# Designing a minibinder against a mycobacterial ANTAR domain protein

A helical surface that mixes oily and charged side chains sets a binder two tasks: it must cover the hydrophobic groups closely, and it must leave the neighbouring charges with either a partner or access to water. The target here, an ANTAR domain-containing protein from Mycobacteriaceae, presents such a surface to a minibinder of 77 residues. All structures and outcomes below come from a model and are likely but untested predictions.

Target sequence: MGALKNCSADRDETIAISPNEIANDKAVDAAIADFTRHRSQIEQAKGVLMAVYGISAEHAFDIMVWRSQETNTKLRKLVGQIIEDFTSQLNIPAGVRARADHLLLTAHERVSS

Starting binder sequence: MSARDLVQILEQVSDRRLAVLRDDKRAQGRKSGTDKYLANEQIDVLEAAAEMVKGAGPELLRRVERLIQRFEDYLAQ

Structure prediction before any mutation:
């Protein structure tokens, strides 16, 4: 009595993945990738402002919201422009860069146990 | 795309976005301003969707409202 259970007719009534289901899955994936990218850009812009102005992460975020509202510019667009401008057009004096180099190269010495 | 398909997409997107926000809160020990902003942005999307599906029946509307409540709960804790 080793016969396999044969329910293929009932299981064959299961609808294969439709083109609509594939399109919906791709839409979900795209929406999540966009969400993740937008969140990452906000955090990158925060980090830039924190380093340049010596302010907290929450203060940096509040400044970006303020500029977004004051200029009627979507935050998504503004944070991308901030990253571009600060990384390509902000010329850091050599003395500041040397201090930044030292801080970076010795950071492991300040990591607690 | 049907109202039912839209709600199904919104449920899947909302579940994954909320998971990201909860993971970040757990890693940081609190909700960041970035994550609060993103949660509110999703609520705005869901409120617009609720208006769009209102005429399609109470089941679909209730599902969208349940998603809104999940993000409001996240913001409140």

Binder helix 1 lies along target V28, A31, I32 and F35, while helix 2 meets target R39, I42, E43, K46, F61 and L75. Mutations are always in the binder. Each design is made from, and compared with, the best so far, called the reference.

## 1. Q12R

Binder Q12, in helix 1, rests against target V28. With arginine here, the design is predicted to bind more tightly and becomes the reference. R12 keeps the V28 contact and forms a salt bridge with target D25. Arginine probably suits this spot because its aliphatic stem can lie on the valine while its charged tip reaches the aspartate.

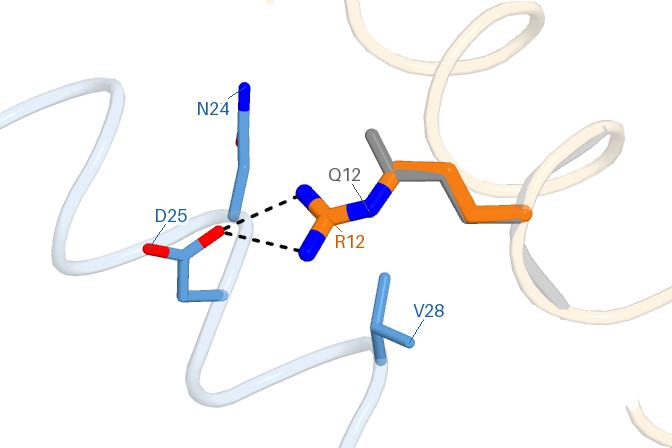
Q12R beside target N24, D25 and V28, with the old side chain in gray, the new one in orange and target residues in blue. These views use one predicted model apiece and draw its polar contacts as dashes; the discussion ignores those that don't recur across predictions.

## 2. I9T/R12T/L21H

In helix 1, I9 touches target N24 and V28, R12 pairs with target D25 and lies on V28, and L21 meets target F35. The triple mutant ranks worse. T9 retains only V28, T12 loses the salt bridge and scarcely reaches V28, and H21 stays on F35. The missing charge pair is a plausible cause, though the mutations cannot be separated.

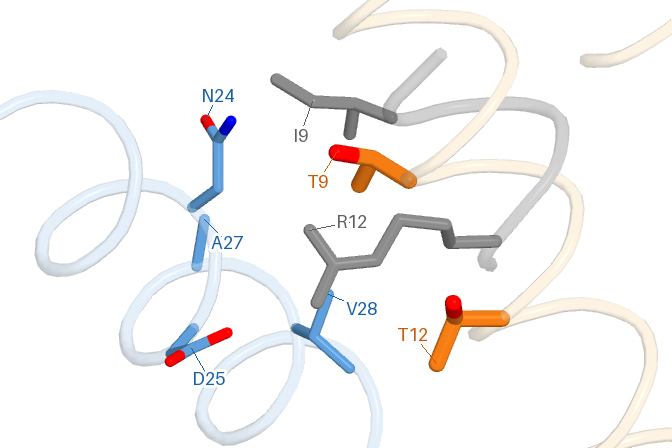
I9T and R12T near target N24, D25, A27 and V28.

## 3. R17I/L38F

Binder R17 lies on target F35 and hydrogen-bonds to the backbone of target A31. In helix 2, L38 contacts target F35 and R39. Changing both is predicted to boost binding, and both are carried forward. I17 gives up the hydrogen bond but stays on F35, while binder F38 extends its reach to target H38 and I42. More nonpolar cover around the target phenylalanine may help, but neither mutation can claim the gain alone.

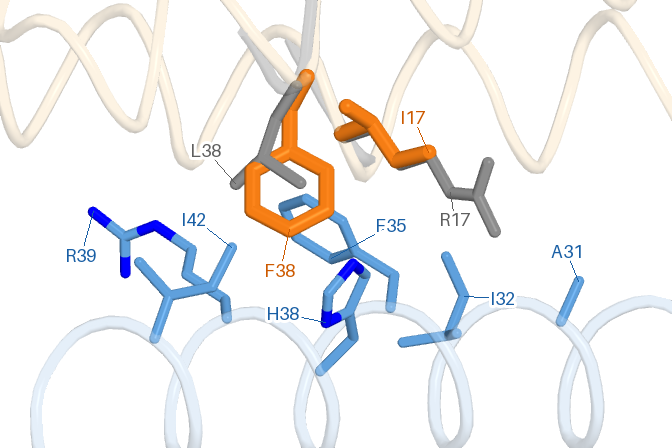
L38F and R17I with target A31, I32, F35, H38, R39 and I42.

## 4. I17P

Binder I17 sits well inside helix 1, against target F35. By the model, the proline variant is far less likely to bind. P17 still touches F35, yet binder T34 loses its contact with target I42 and its hydrogen bond to E43. Proline lacks a backbone NH, so it probably distorts the helix here.

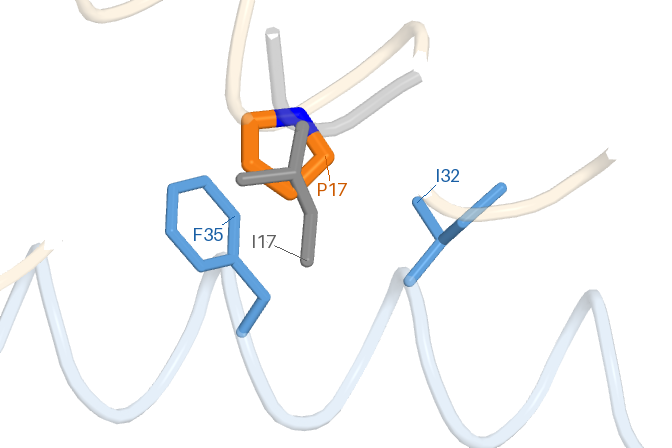
I17P beside target I32 and F35.

## 5. F38M

Binder F38 nestles among target F35, H38, R39 and I42. Methionine leaves the ranking about level, and the reference stands. M38 keeps these neighbours except I42, suggesting that a flexible hydrophobic chain can stand in for the ring.

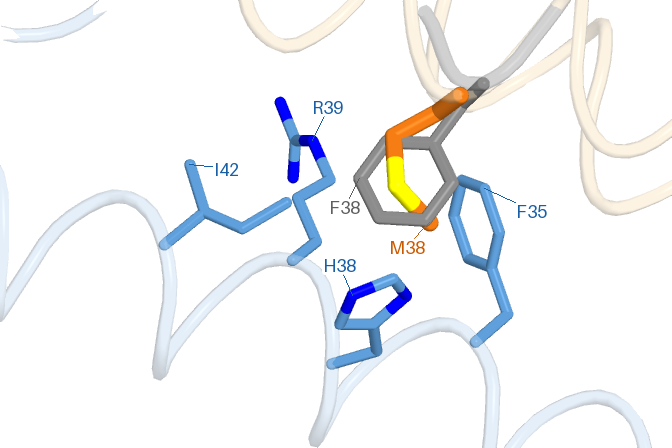
F38M among target F35, H38, R39 and I42.

## 6. V13W

Binder V13 faces target V28 and A31 from helix 1. Tryptophan brings a large predicted loss. W13 leaves V28 and spreads over target M1, A31, I32 and F35, while binder I9 comes away from target A27. The indole is probably too large for the space that valine fills, so touching more residues does not mean fitting better.

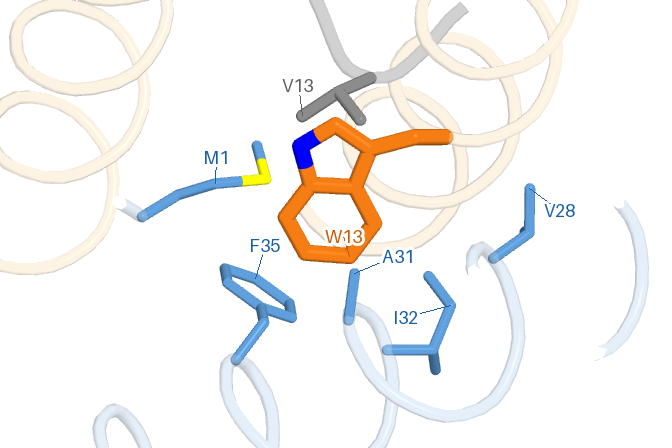
V13W with target M1, V28, A31, I32 and F35.

## 7. I17L/D35W

Binder I17 contacts target F35, and binder D35, in helix 2, forms a salt bridge with target R39. The pair of mutations is predicted to diminish binding. L17 remains on F35, but W35 finds no stable partner, and the backbone of binder G33 loses its hydrogen bond to target E58. The bulky ring may unsettle the start of helix 2, although leucine could also contribute.

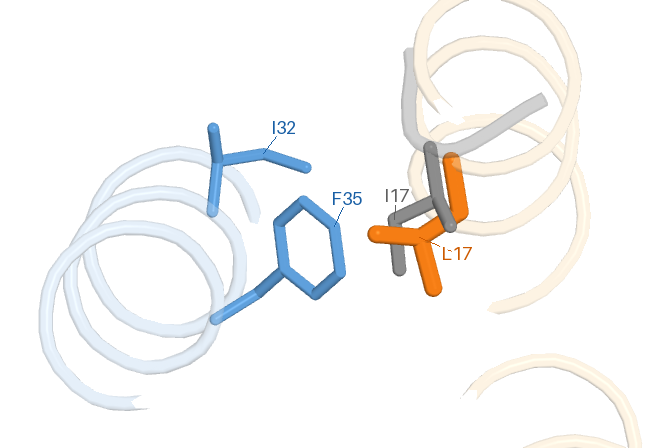
I17L beside target I32 and F35.

## 8. I9P/E41K

Binder I9 covers target N24, A27 and V28, while E41 in helix 2 only grazes target H38. Predicted binding is essentially unchanged, and neither mutation is kept. P9 touches only N24, and K41 has no lasting contact. Proline may cost less here than at position 17 because it lies nearer the start of the helix.

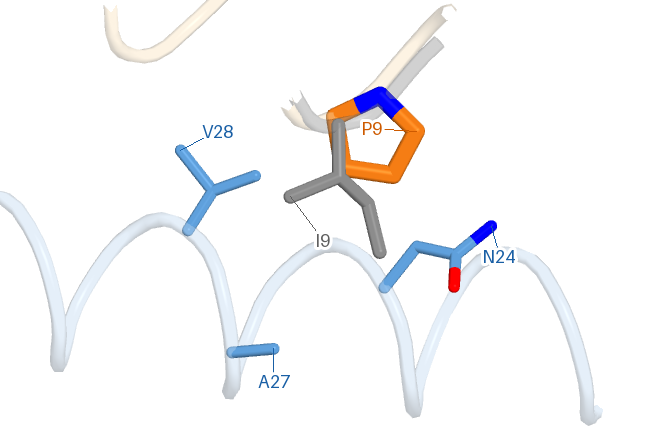
I9P near target N24, A27 and V28.

## 9. D5Y/I17V/S32V

Binder D5 hydrogen-bonds to target N24, I17 lies on target F35, and the loop residue S32 brushes target E58. This design is predicted to bind more weakly. Y5 trades N24 for target N20, V17 stays on F35, and V32 makes no steady contact. Binder T34 again loses target I42 and E43, but the contacts do not single out a cause.

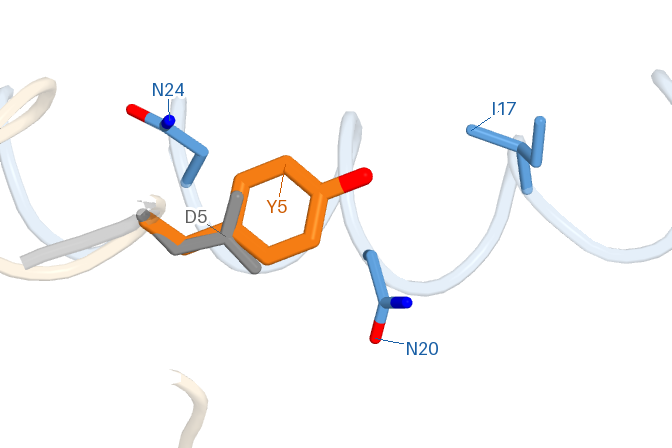
D5Y with target I17, N20 and N24.

## 10. F38L

This mutation returns binder F38, which contacts target F35, H38, R39 and I42, to the original leucine. The design ranks about the same, so phenylalanine stays. Like methionine, L38 misses only I42. The gain in design 3 therefore seems to owe little to the ring alone, and may reflect the replacement of R17.

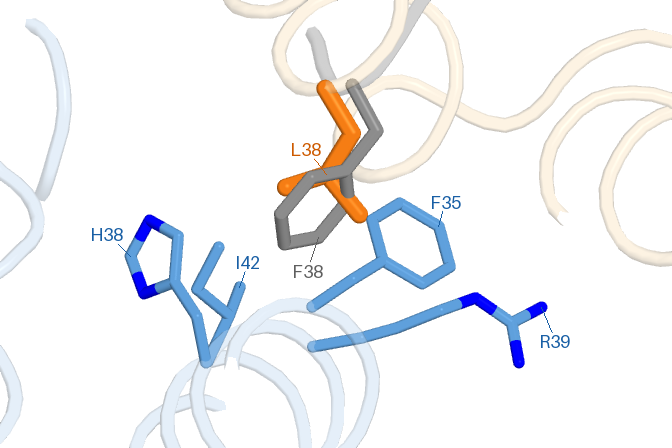
F38L among target F35, H38, R39 and I42.

## 11. E47D/A48R/M52E

Binder E47, A48 and M52 lie in helix 2, and none has a steady contact with the target. Together the mutations give a predicted gain, making this the new reference. The new side chains also stay clear of the target, though binder Y37 now leans on target H38. The contacts offer little explanation. One possibility is that a more polar surface, with R48 and E52 a turn apart, stabilizes the helix.

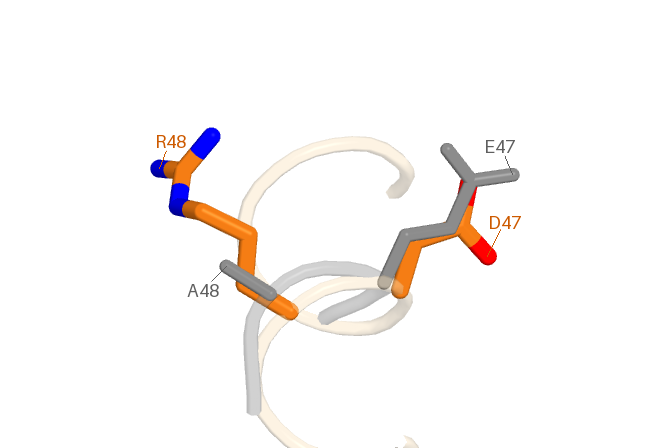
E47D and A48R, with no target residue close enough to be drawn.

## 12. I9Y/L21S

Binder I9 lies over target N24, A27 and V28, and L21 now only skims target F35. The model sees no real difference, and the reference is retained. Y9 shifts onto target A27, V28 and A31, while S21 makes no stable contact. Position 9 apparently has room for a tyrosine, and the leucine seems dispensable.

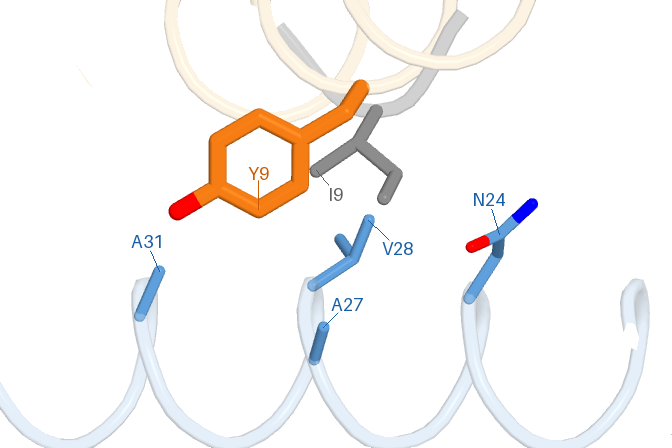
I9Y with target N24, A27, V28 and A31.

## 13. D5M/R16H/L21E

Along helix 1, D5 hydrogen-bonds to target N24, R16 rests on target I32, and L21 is at the fringe of target F35. The ranking holds steady, so these mutations are set aside. M5 lies against target A23 and N24, H16 touches I32 and F35, and E21 has no steady partner. New packing may offset the lost hydrogen bond, or that bond may matter little.

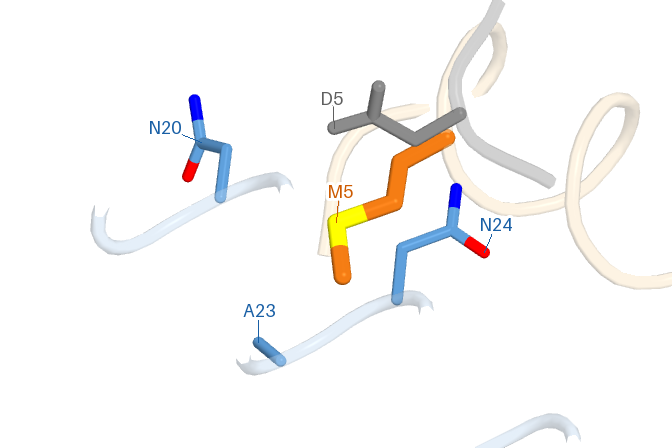
D5M near target N20, A23 and N24.

## 14. R16K/D35Q

Binder R16 contacts target I32, and binder D35 pairs with target R39. The result is neither a predicted gain nor a loss, and the reference stays. K16 preserves the I32 contact, whereas Q35 gives up the salt bridge. That bridge thus looks optional, which suggests that its loss alone does not explain design 7.

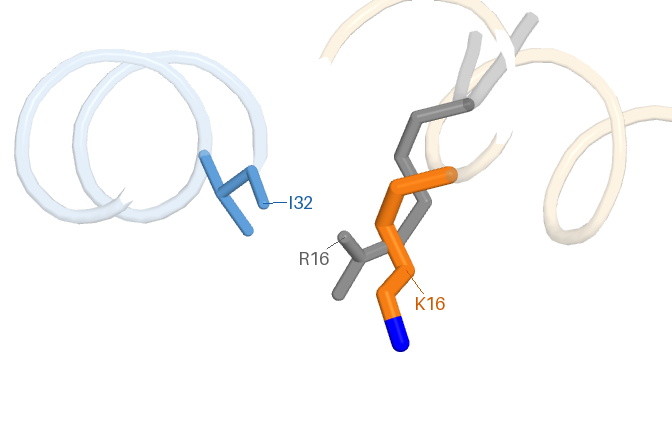
R16K beside target I32.

## 15. I9W/S32Y

Binder I9 meets target N24, A27 and V28, and S32 lies just within reach of target E58. With both enlarged, the design ranks far worse. The binder shifts on the target: W9 contacts V28 and A31, Y32 only grazes K46 and E58, and binder V13 loses target A31. Added bulk probably disturbs the fit, but either ring could be responsible.

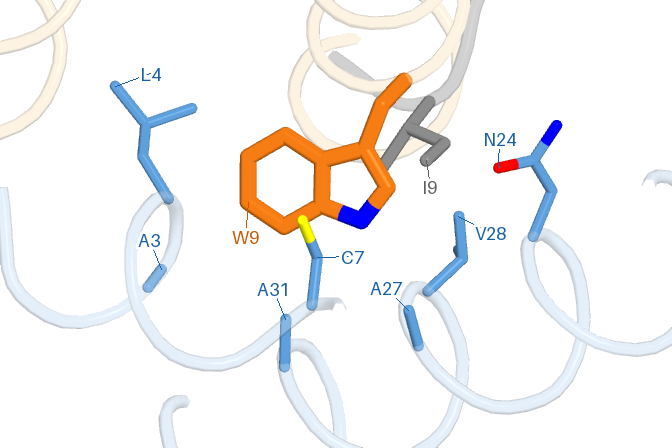
I9W with nearby target residues, including N24, A27, V28 and A31.

## 16. S32A

Binder S32 makes only glancing contact with target E58 from the loop. Alanine has no appreciable effect on predicted binding and is not adopted. A32 grazes E58 in the same way, so the serine hydroxyl seems unnecessary. The links from binder T34 to target E43 and from binder D35 to target R39 both lapse without evident cost.

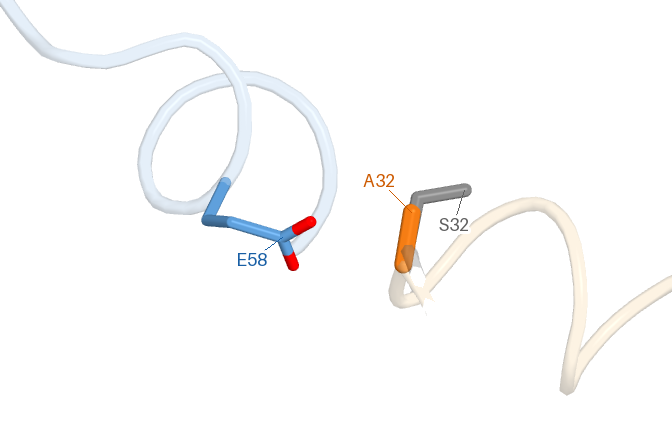
S32A beside target E58.

## 17. V20A/T34H

Binder V20 contacts target F35 and R39. T34, early in helix 2, sits against target I42 and F61 and hydrogen-bonds to E43 and K46. The double mutant is predicted to bind far more weakly. A20 no longer reaches R39, and H34 loses I42 while keeping F61 and the hydrogen bonds. Preserved polar contacts apparently cannot make up for a poorer shape, though the blame may lie at either position.

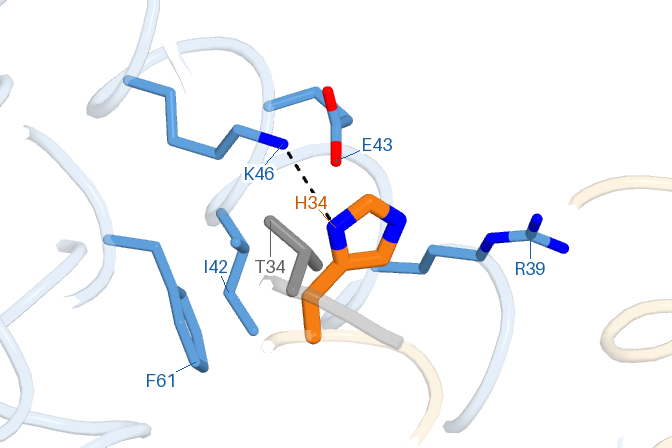
T34H among target R39, I42, E43, K46 and F61.

## 18. I17E

Binder I17 rests on the ring of target F35. The glutamate variant is about as likely to bind, by the model, and the reference is unchanged. E17 still lies against F35, presumably through its methylene groups. Position 17 therefore does not appear to require a purely hydrophobic side chain.

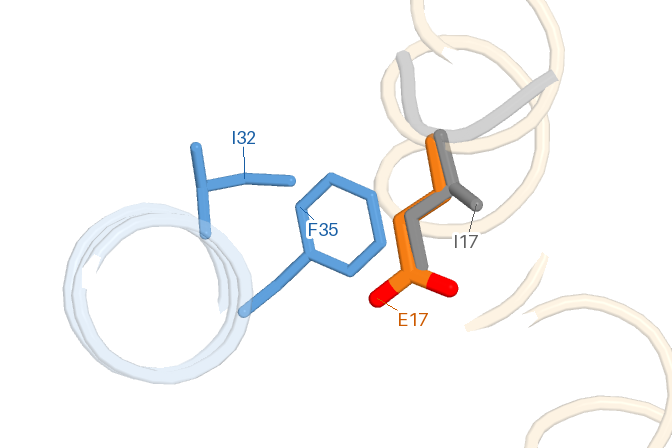
I17E beside target I32 and F35.

## What the target asks of a binder

The best overall is design 11, which carries Q12R/R17I/L38F/E47D/A48R/M52E. It ranks far better than the start, and its interface is predicted with confidence.

Final binder sequence: MSARDLVQILERVSDRILAVLRDDKRAQGRKSGTDKYFANEQIDVLDRAAEEVKGAGPELLRRVERLIQRFEDYLAQ

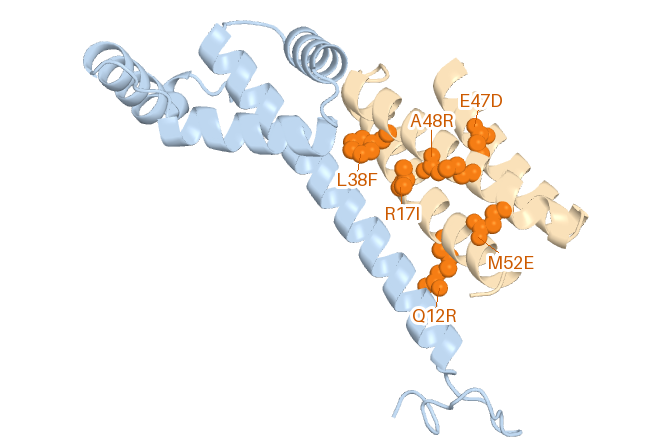
The final complex, with the target in pale blue, the binder in pale orange and the side chains that differ from the start as orange spheres.

Along helix 1, the predictions favor arginine at position 12, spanning target V28 and D25, and a compact residue such as valine at position 13, against V28 and A31. Target F35 is covered by binder positions 17, 20 and 38. Isoleucine or glutamate serves at 17, and phenylalanine, leucine or methionine at 38.

Around helix 2, the favored design keeps T34 against target I42, E43, K46 and F61, and V20 is best retained with it. Binder Y37 contacts target H38, I42, F61 and L75, while binder D24 and R30 pair with target R39 and E58, although these residues are never varied. Positions 5, 9, 16, 21 and 35 accept some substitutions, and the charged set D47, R48 and E52 is favored away from the interface.

The predictions argue most clearly against proline at 17 and tryptophan at 13. They also disfavor, within combined mutations, large rings at 32, 34 and 35 and tryptophan at 9. In the model, this site rewards side chains that fit closely on intact helices, and extra bulk is no substitute.